A binder for this site on the protein-disulfide reductase of Rotaria sordida faces a mixed surface. Exposed nonpolar side chains and open backbone groups lie near a run of aspartates, and any polar group that gets covered needs a partner to replace the water it loses. The starting design is a 71-residue minibinder.

Target sequence: MVMKWSDLLGESLIEVNARRDSNIYRYAPISELDNKVVAIYFAAHWCVPSQNLTPELSTCYTEVQSELQDRFEIVFVSLDEDEKSFNEYFQTMPWKAIPFSDRDRQKNLYEKFKLEGIPTLVVLSADGVLLNPDGCDDIDNKGSDAIRSWSK

Starting binder: SLERAREILTRLFELMGLPEDDAEEFVAALDRKRQWPNILMFLRRKARRAEENIEEIRRLIEELEEIFEAQ

Predicted complex (target, then binder):
């Protein structure tokens, strides 16, 4: 692989902590993406199409977790403009995210993949090769089987 | 006009079988110009899905004809 996940996504990711009696986020080292297909999910709380897609994507993700948790991950990249909006939105998501504080990385990723809008789901192989520049069509057409297909 | 755009969006949701409750949120968002590129992407994606649904419907009808026609 020419590209490391840390160069693309940073050294640490966050996910919502299942235990509500502690910090709201667990920090996950980037090595948790090792050997996984990664879908980078660009979205924002203010975006009505994003709010429409997120529940469907969450259902698909959850359906395959017992089967694919070692082979697949989603990383949310927020286009929200304030941390409160990010926190409100990300708390509805079962996957990982780039910390909101890393605004430069969000902008660099958006430009790197030449996005024209959100939501967009950029699918990369475990080696960092672009598998699908926007997997949202696959989710519409195949649901959770889209994730299985990307993760072969 | 904005009123005509709302009528069109509502009709598109009906034609593509999308939930009426979702249509109200999308219609309300049309006033915000930063939403439009994302709404357009959404509409195009759903239109592609609708086209694939029509193709599947035709295929399934042909399969039913084959099942129930002895010739």
């Amino acid at each position: 692989m020419v590209m490391k996940w840390s160069d693309l996504l940073g050294e640490s990711l966050i996910e919502v902590n299942a235990r509500r009696d502690s910090n709201i986020y667990r920090y996950a080292p980037i090595s948790e993406l090792d050997n996984k297909v990664v879908a980078i999910y660009f979205a924002a709380h203010w975006c009505v199409p994003s709010q429409n897609l997120t529940p469907e994507l969450s259902t698909c993700y959850t359906e395959v977790q017992s089967e694919l948790q070692d082979r697949f991950e989603i990383v949310f990249v927020s286009l929200d403009e304030d941390e409160k909006s990010f926190n409100e939105y990300f708390q509805t998501m079962p996957w990982k995210a780039i910390p909101f504080s890393d605004r430069d990385r969000q902008k660099n990723l958006y430009e790197k993949f030449k996005l024209e809008g959100i939501p967009t789901l950029v699918v990369l192989s475990a080696d960092g090769v672009l598998l699908n520049p926007d997997g949202c069509d696959d989710i519409d057409n195949k649901g959770s089987d889209a994730i299985r297909s990307w993760s072969k | 006009s904005l009123e005509r755009a709302r009528e069109i969006l509502t009709r598109l949701f009906e034609l593509m079988g999308l939930p009426e409750d979702d249509a109200e949120e999308f219609v309300a968002a049309l006033d915000r110009k930063r939403q439009w590129p994302n709404i357009l992407m959404f509409l195009r994606r759903k239109a592609r899905r609708a086209e694939e649904n029509i193709e599947e419907i035709r295929r399934l009808i042909e399969e039913l004809e084959e099942i129930f026609e002895a010739q």

The binder's second and third helices meet the target's W46, V48, P49 and I118, while its third also reaches the target's D137 and D140. Every structure and outcome here is computed by a model, and none is measured in a laboratory. All changes are to the binder, and each trial is compared with the running best, initially the starting design.

## Trial 1

Problem: Binder R45, in helix 3, lies against target C136, D137 and D140, forming a salt bridge with D140. What does R45→I do?

Solution: The variant comes out far behind in the prediction, and the model cannot place it reliably. Isoleucine is short and uncharged, so it probably leaves this acidic patch without a suitable partner.

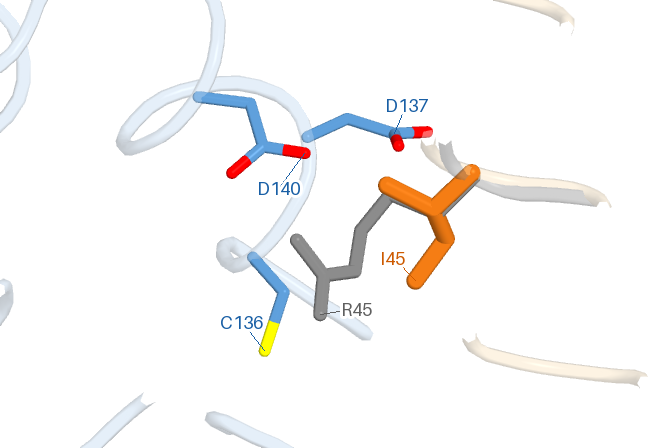
R45→I near target C136, D137 and D140, with the variant overlaid on the earlier pose, the old side chain gray, the new one orange and target residues blue. Here and below, any dashes link polar atoms that lie close in one sampled model; the discussion ignores those that don't recur across predictions.

## Trial 2

Problem: Binder R48, also in helix 3, pairs with target D137, next to R45's bridge to D140. How does R45→K with R48→V fare?

Solution: The pair is expected to hurt. K45 bridges to target D134 instead, and V48 makes no lasting contact. Binder R49 gains contact with D140, but binder F42 loses target N52 and binder E52 loses its hydrogen bond to target N141. Giving up the original salt bridges is a likely cost, though neither change can be blamed alone.

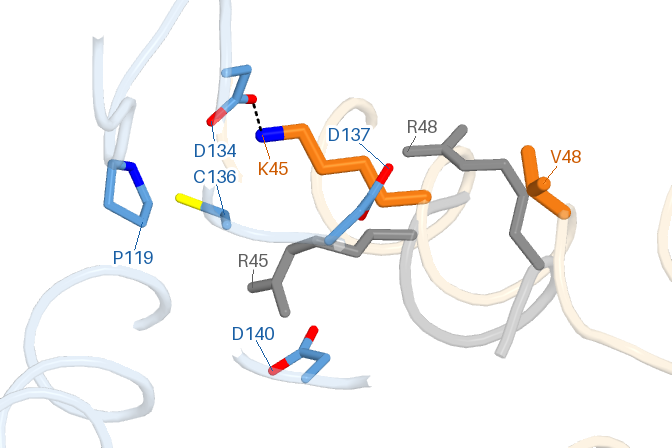
R45→K and R48→V with target D134, C136, D137 and D140.

## Trial 3

Problem: In helix 3, binder F42 rests on target P49 and N52, and binder R49 touches and hydrogen-bonds to target N141. What follows from F42→Y with R49→E?

Solution: The prediction puts this variant far behind, with no dependable binding arrangement. Tyrosine may push a hydroxyl into a snug contact, and glutamate brings negative charge toward an acidic surface. Either could be responsible.

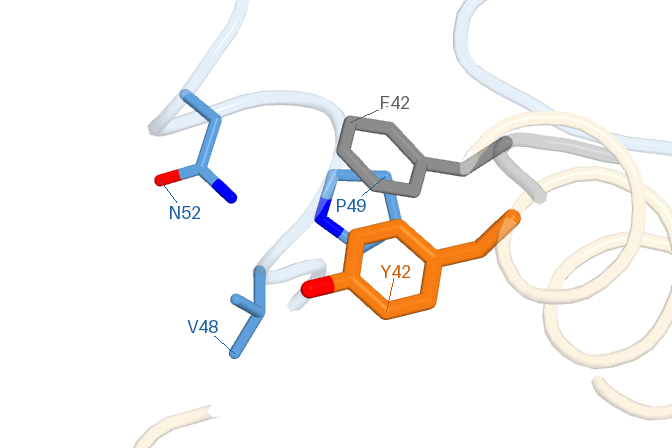
F42→Y with target V48, P49 and N52.

## Trial 4

Problem: Binder A29, in helix 2, touches target V48. Binder R34, in helix 3, lies along target W46 and pairs with E81. What happens with A29→F and R34→I?

Solution: Together they come out behind in the prediction. F29 still touches V48 and I34 still touches W46, but the E81 bridge is gone. Binder R45 also trades target D137 and D140 for D134 and the P119 backbone, while binder R49 picks up D140. The nonpolar replacements seem not to repay the disturbed charge pairing.

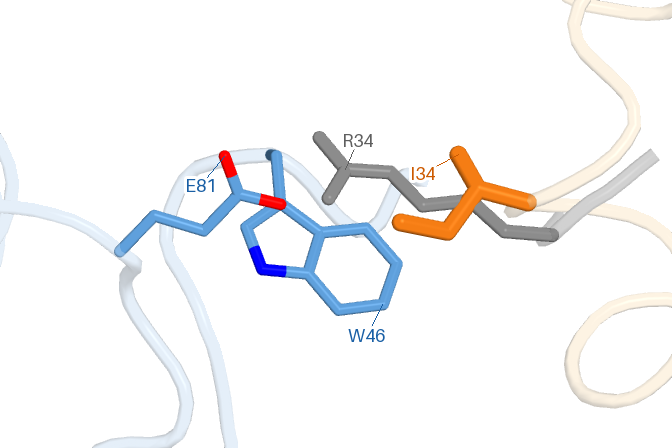
R34→I with target W46 and E81.

## Trial 5

Problem: In helix 2, binder E25 only grazes target V48, while A29 sits against it. What is the effect of E25→L with A29→L?

Solution: A large setback is predicted, and the binder's placement becomes uncertain. Leucine looks like a natural partner for valine, but there may be too little room. Both trials that enlarge A29 fall behind, although each includes another change.

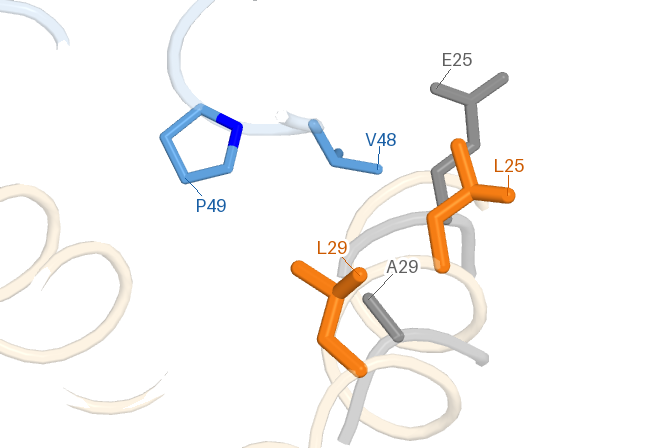
E25→L and A29→L with target V48 and P49.

## Trial 6

Problem: Binder F26, in helix 2, covers target V48, P49 and N52. Binder N38, in helix 3, touches target C47, P49 and I118 and hydrogen-bonds to the I118 backbone. Where do F26→T and N38→S leave the design?

Solution: They leave it far behind in the prediction, without a trustworthy pose. Threonine cannot cover as much surface as a phenyl ring, a plausible cause, but this trial does not separate the two changes.

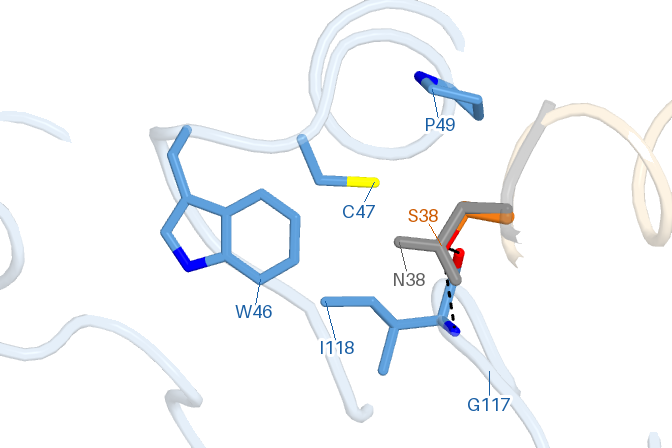
N38→S with target W46, C47, P49, G117 and I118.

## Trial 7

Problem: Binder P37, in helix 3, has no persistent target contact, while its neighbor N38 meets target C47, P49 and I118. What about P37→T with N38→S?

Solution: This variant comes out ahead in the prediction and becomes the running best, so both changes carry forward. S38 keeps the P49 contact and the hydrogen bond to the I118 backbone. T37 brushes target E116 and G117, and binder Q35 gains contact with target W46.

A smaller hydrogen-bonding side chain, or the removal of proline's backbone constraint, may let the helix settle better; the credit cannot be divided. Since serine is acceptable here, suspicion in trial 6 shifts toward F26→T.

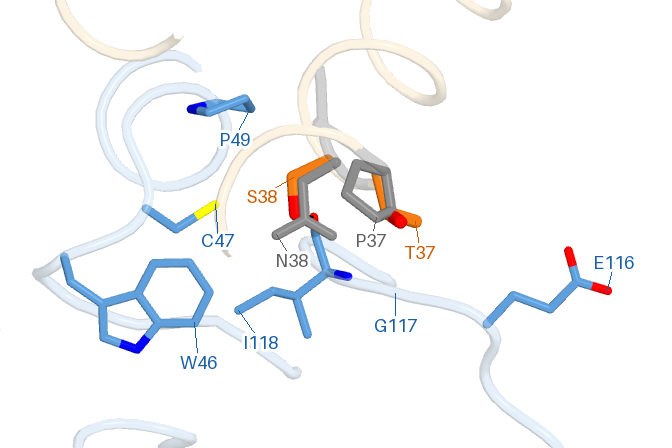
P37→T and N38→S with target W46, C47, P49, E116, G117 and I118.

## Trial 8

Problem: Binder D22, in helix 2, hydrogen-bonds to target N52, and binder R45 still bridges to target D140. How does the design respond to D22→S and R45→E?

Solution: The changes are expected to hurt badly, and the model finds no convincing fit. Glutamate among aspartates should be repelled, which agrees with the setbacks seen whenever R45 is replaced. The share owed to D22→S is unknown.

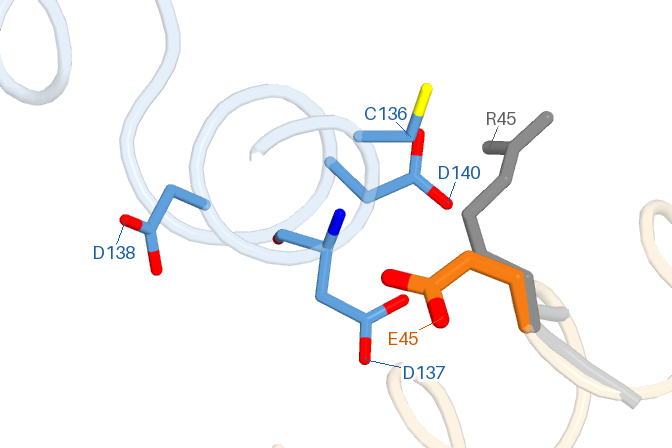
R45→E near target C136, D137, D138 and D140, with the variant overlaid on the earlier pose.

## Trial 9

Problem: Binder Q35, in helix 3, touches target W46, C47 and V48 and hydrogen-bonds to the backbone of W46 and V48. Does Q35→N make a difference?

Solution: The prediction is about level, and Q35 stays. N35 keeps the backbone hydrogen bonds but gives up the close packing, and binder F42 loses target N52. The amide group, common to both residues, seems to matter more than the length.

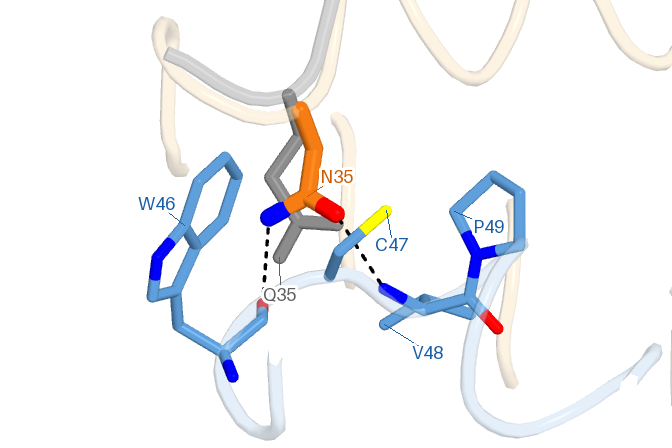
Q35→N with target W46, C47, V48 and P49.

## Trial 10

Problem: Binder M16, in helix 1, makes no regular contact with the target. What does M16→L bring?

Solution: Little moves in the prediction, and the change is not kept. Leucine also stays off the target and probably fills a similar nonpolar role.

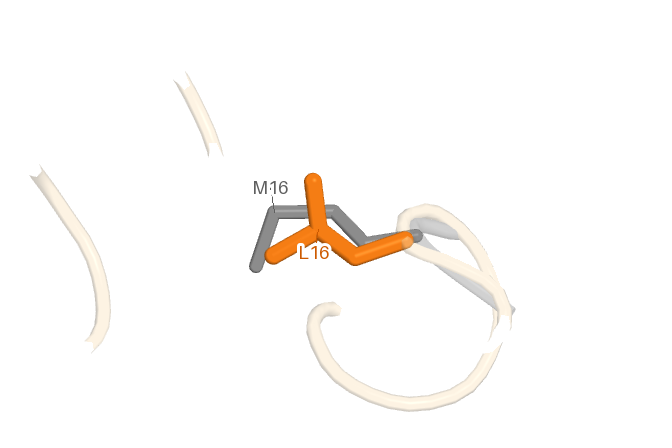
M16→L, with no target residue close enough to draw.

## Trial 11

Problem: Binder L9, also in helix 1, lies away from the interface. How does L9→V compare?

Solution: It roughly ties with the running best in the prediction, so L9 remains. Valine gains no target contact, and the fold apparently tolerates the smaller side chain.

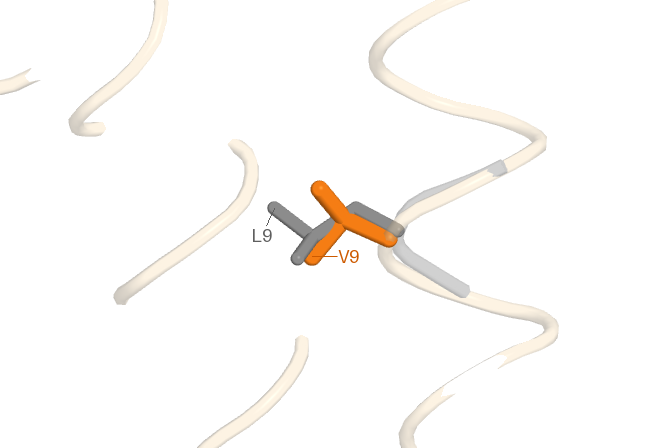
L9→V, with no target residue in range.

## Trial 12

Problem: Neither binder A5, in helix 1, nor E69, in helix 4, engages the target. What comes of A5→G with E69→D?

Solution: The predicted standing is essentially unchanged, and neither is adopted. Both new residues remain clear of the target. Glycine and aspartate generally favor helices less, but no cost shows here.

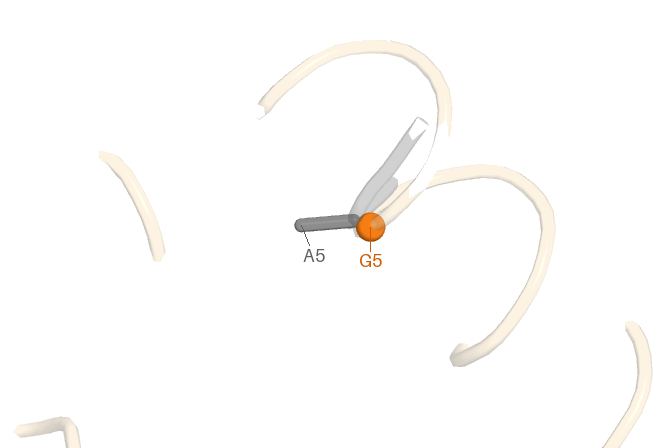
A5→G, with no target residue nearby.

## Trial 13

Problem: Binder A50 sits in the loop after helix 3, without a lasting target contact. What does A50→V do?

Solution: It is expected neither to help nor to hurt, and A50 stays. Valine finds no target partner either, which likely explains the indifference.

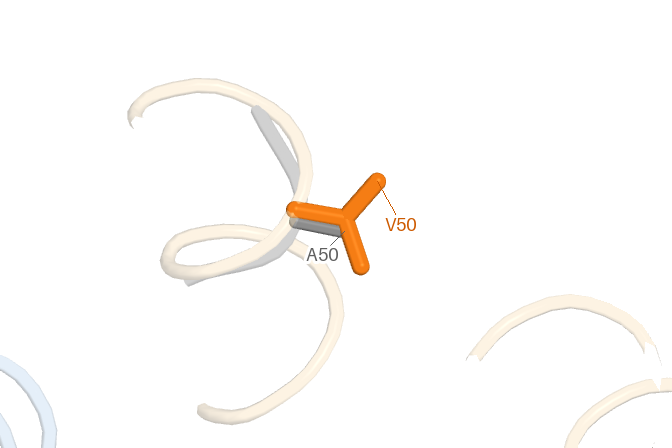
A50→V, with no target residue close enough to show.

## Trial 14

Problem: Binder A5 lies off the interface in helix 1. How does A5→G fare alone?

Solution: The prediction is again about even, and the running best stands. G5 does not engage the target, and the result suggests that trial 12 was not hiding large opposing effects.

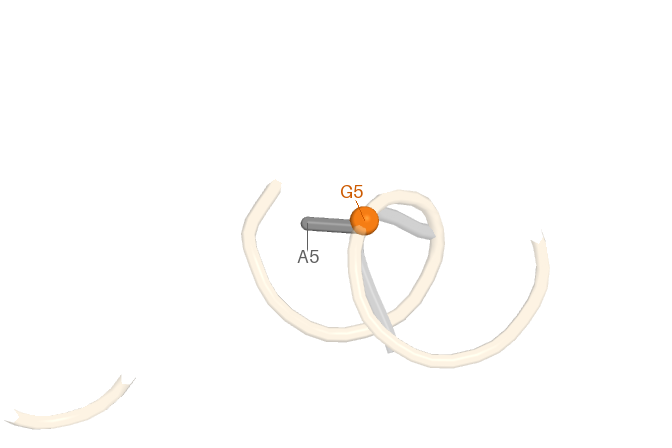
A5→G, with no target residue within drawing range.

## Trial 15

Problem: Binder K46, in helix 3, shares target D140 with R45 through a salt bridge of its own. What is the result of K46→Y?

Solution: The variant falls far behind in the prediction. Y46 holds no target contact, binder F42 loses target N52, and binder R49 loses its hydrogen bond to target N141. This lone change suggests that the lysine's charge helps anchor the helix even with R45 present, though tyrosine's bulk may also interfere.

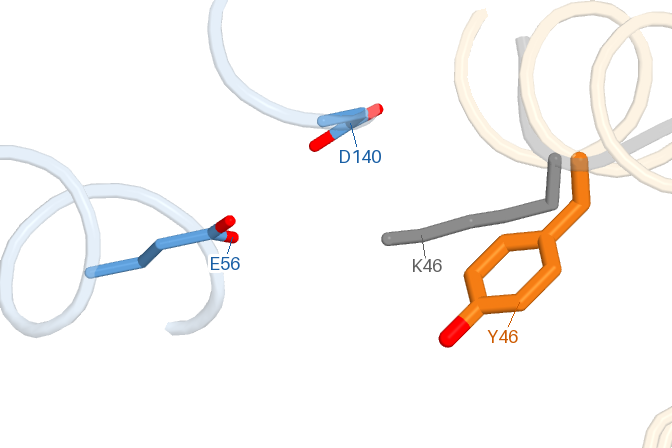
K46→Y with target E56 and D140.

## Trial 16

Problem: Binder R58, in helix 4, has no sustained contact with the target. What happens with R58→A?

Solution: The change is expected to help, and it joins the running best. A58 does not engage the target either, although binder R49 gains contact with target D140. Alanine suits helices and may steady the fold, but the contacts do not clearly explain the gain.

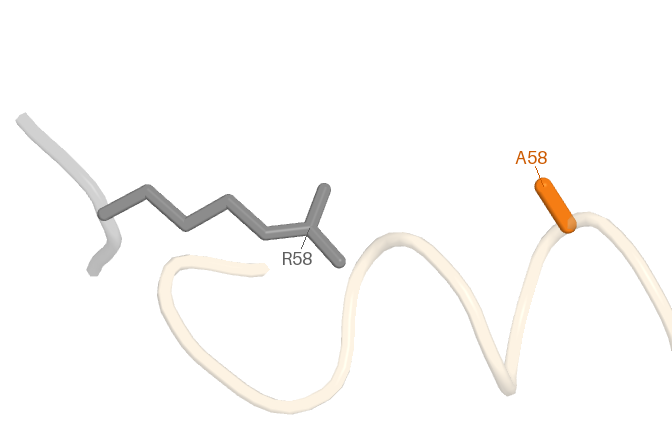
R58→A, with the earlier binder overlaid on the variant's pose and no target residue close enough to draw.

## Trial 17

Problem: Binder Q35 touches target W46, C47 and V48 and bonds to the backbone there, while binder E69 is away from the site. How do Q35→N and E69→D fare together?

Solution: They come out about level in the prediction and are not kept. N35 retains the backbone hydrogen bonds and the W46 contact, and D69 stays off the target. Once more, the shorter amide seems sufficient.

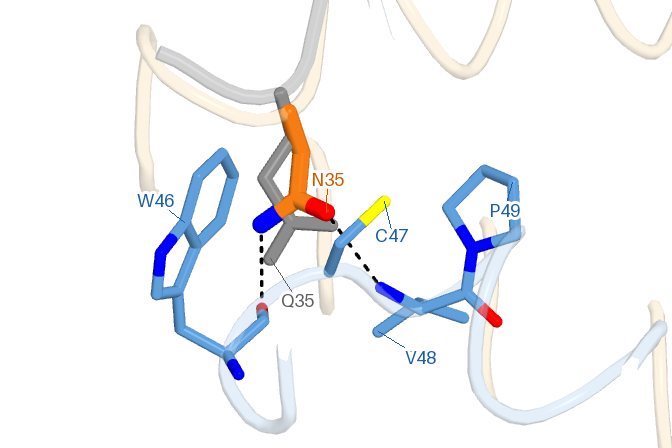
Q35→N with target W46, C47, V48 and P49.

## What this target asks for

The overall best design comes from trial 16 and carries P37→T, N38→S and R58→A. It comes out far ahead of the start in the prediction, with a confidently modelled interface.

Final binder: SLERAREILTRLFELMGLPEDDAEEFVAALDRKRQWTSILMFLRRKARRAEENIEEIARLIEELEEIFEAQ

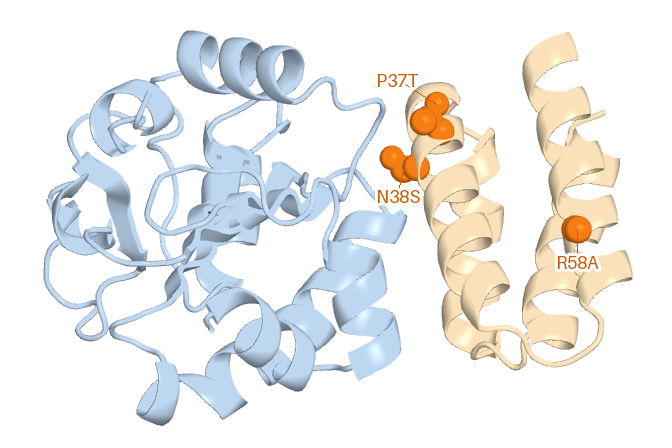
The whole final complex, with the target pale blue, the binder pale orange and the side chains that differ from the start as orange spheres.

The predictions favor positive side chains facing the target's acidic patch: binder R45 and K46 at D140, R48 at D137, and R49 at the D140 backbone. Single changes support R45 and K46 most directly. Binder R34 adds a bridge to target E81 while lying along W46.

Over target V48, P49 and N52, the favored design keeps the binder's aromatic F26 and F42, a small A29 and the hydrogen-bonding D22, though all were tested only in paired changes. Binder M41 covers target G117 and I118. The target's open backbone suits compact polar partners: glutamine or asparagine at binder position 35, and serine at 38 alongside threonine at 37.

The predictions argue against removing or reversing the positive charges and, less certainly, against enlarging A29, shrinking F26 or adding a hydroxyl to F42. Conservative changes away from the interface make little predicted difference, although R58→A shows that a position without target contact can still matter.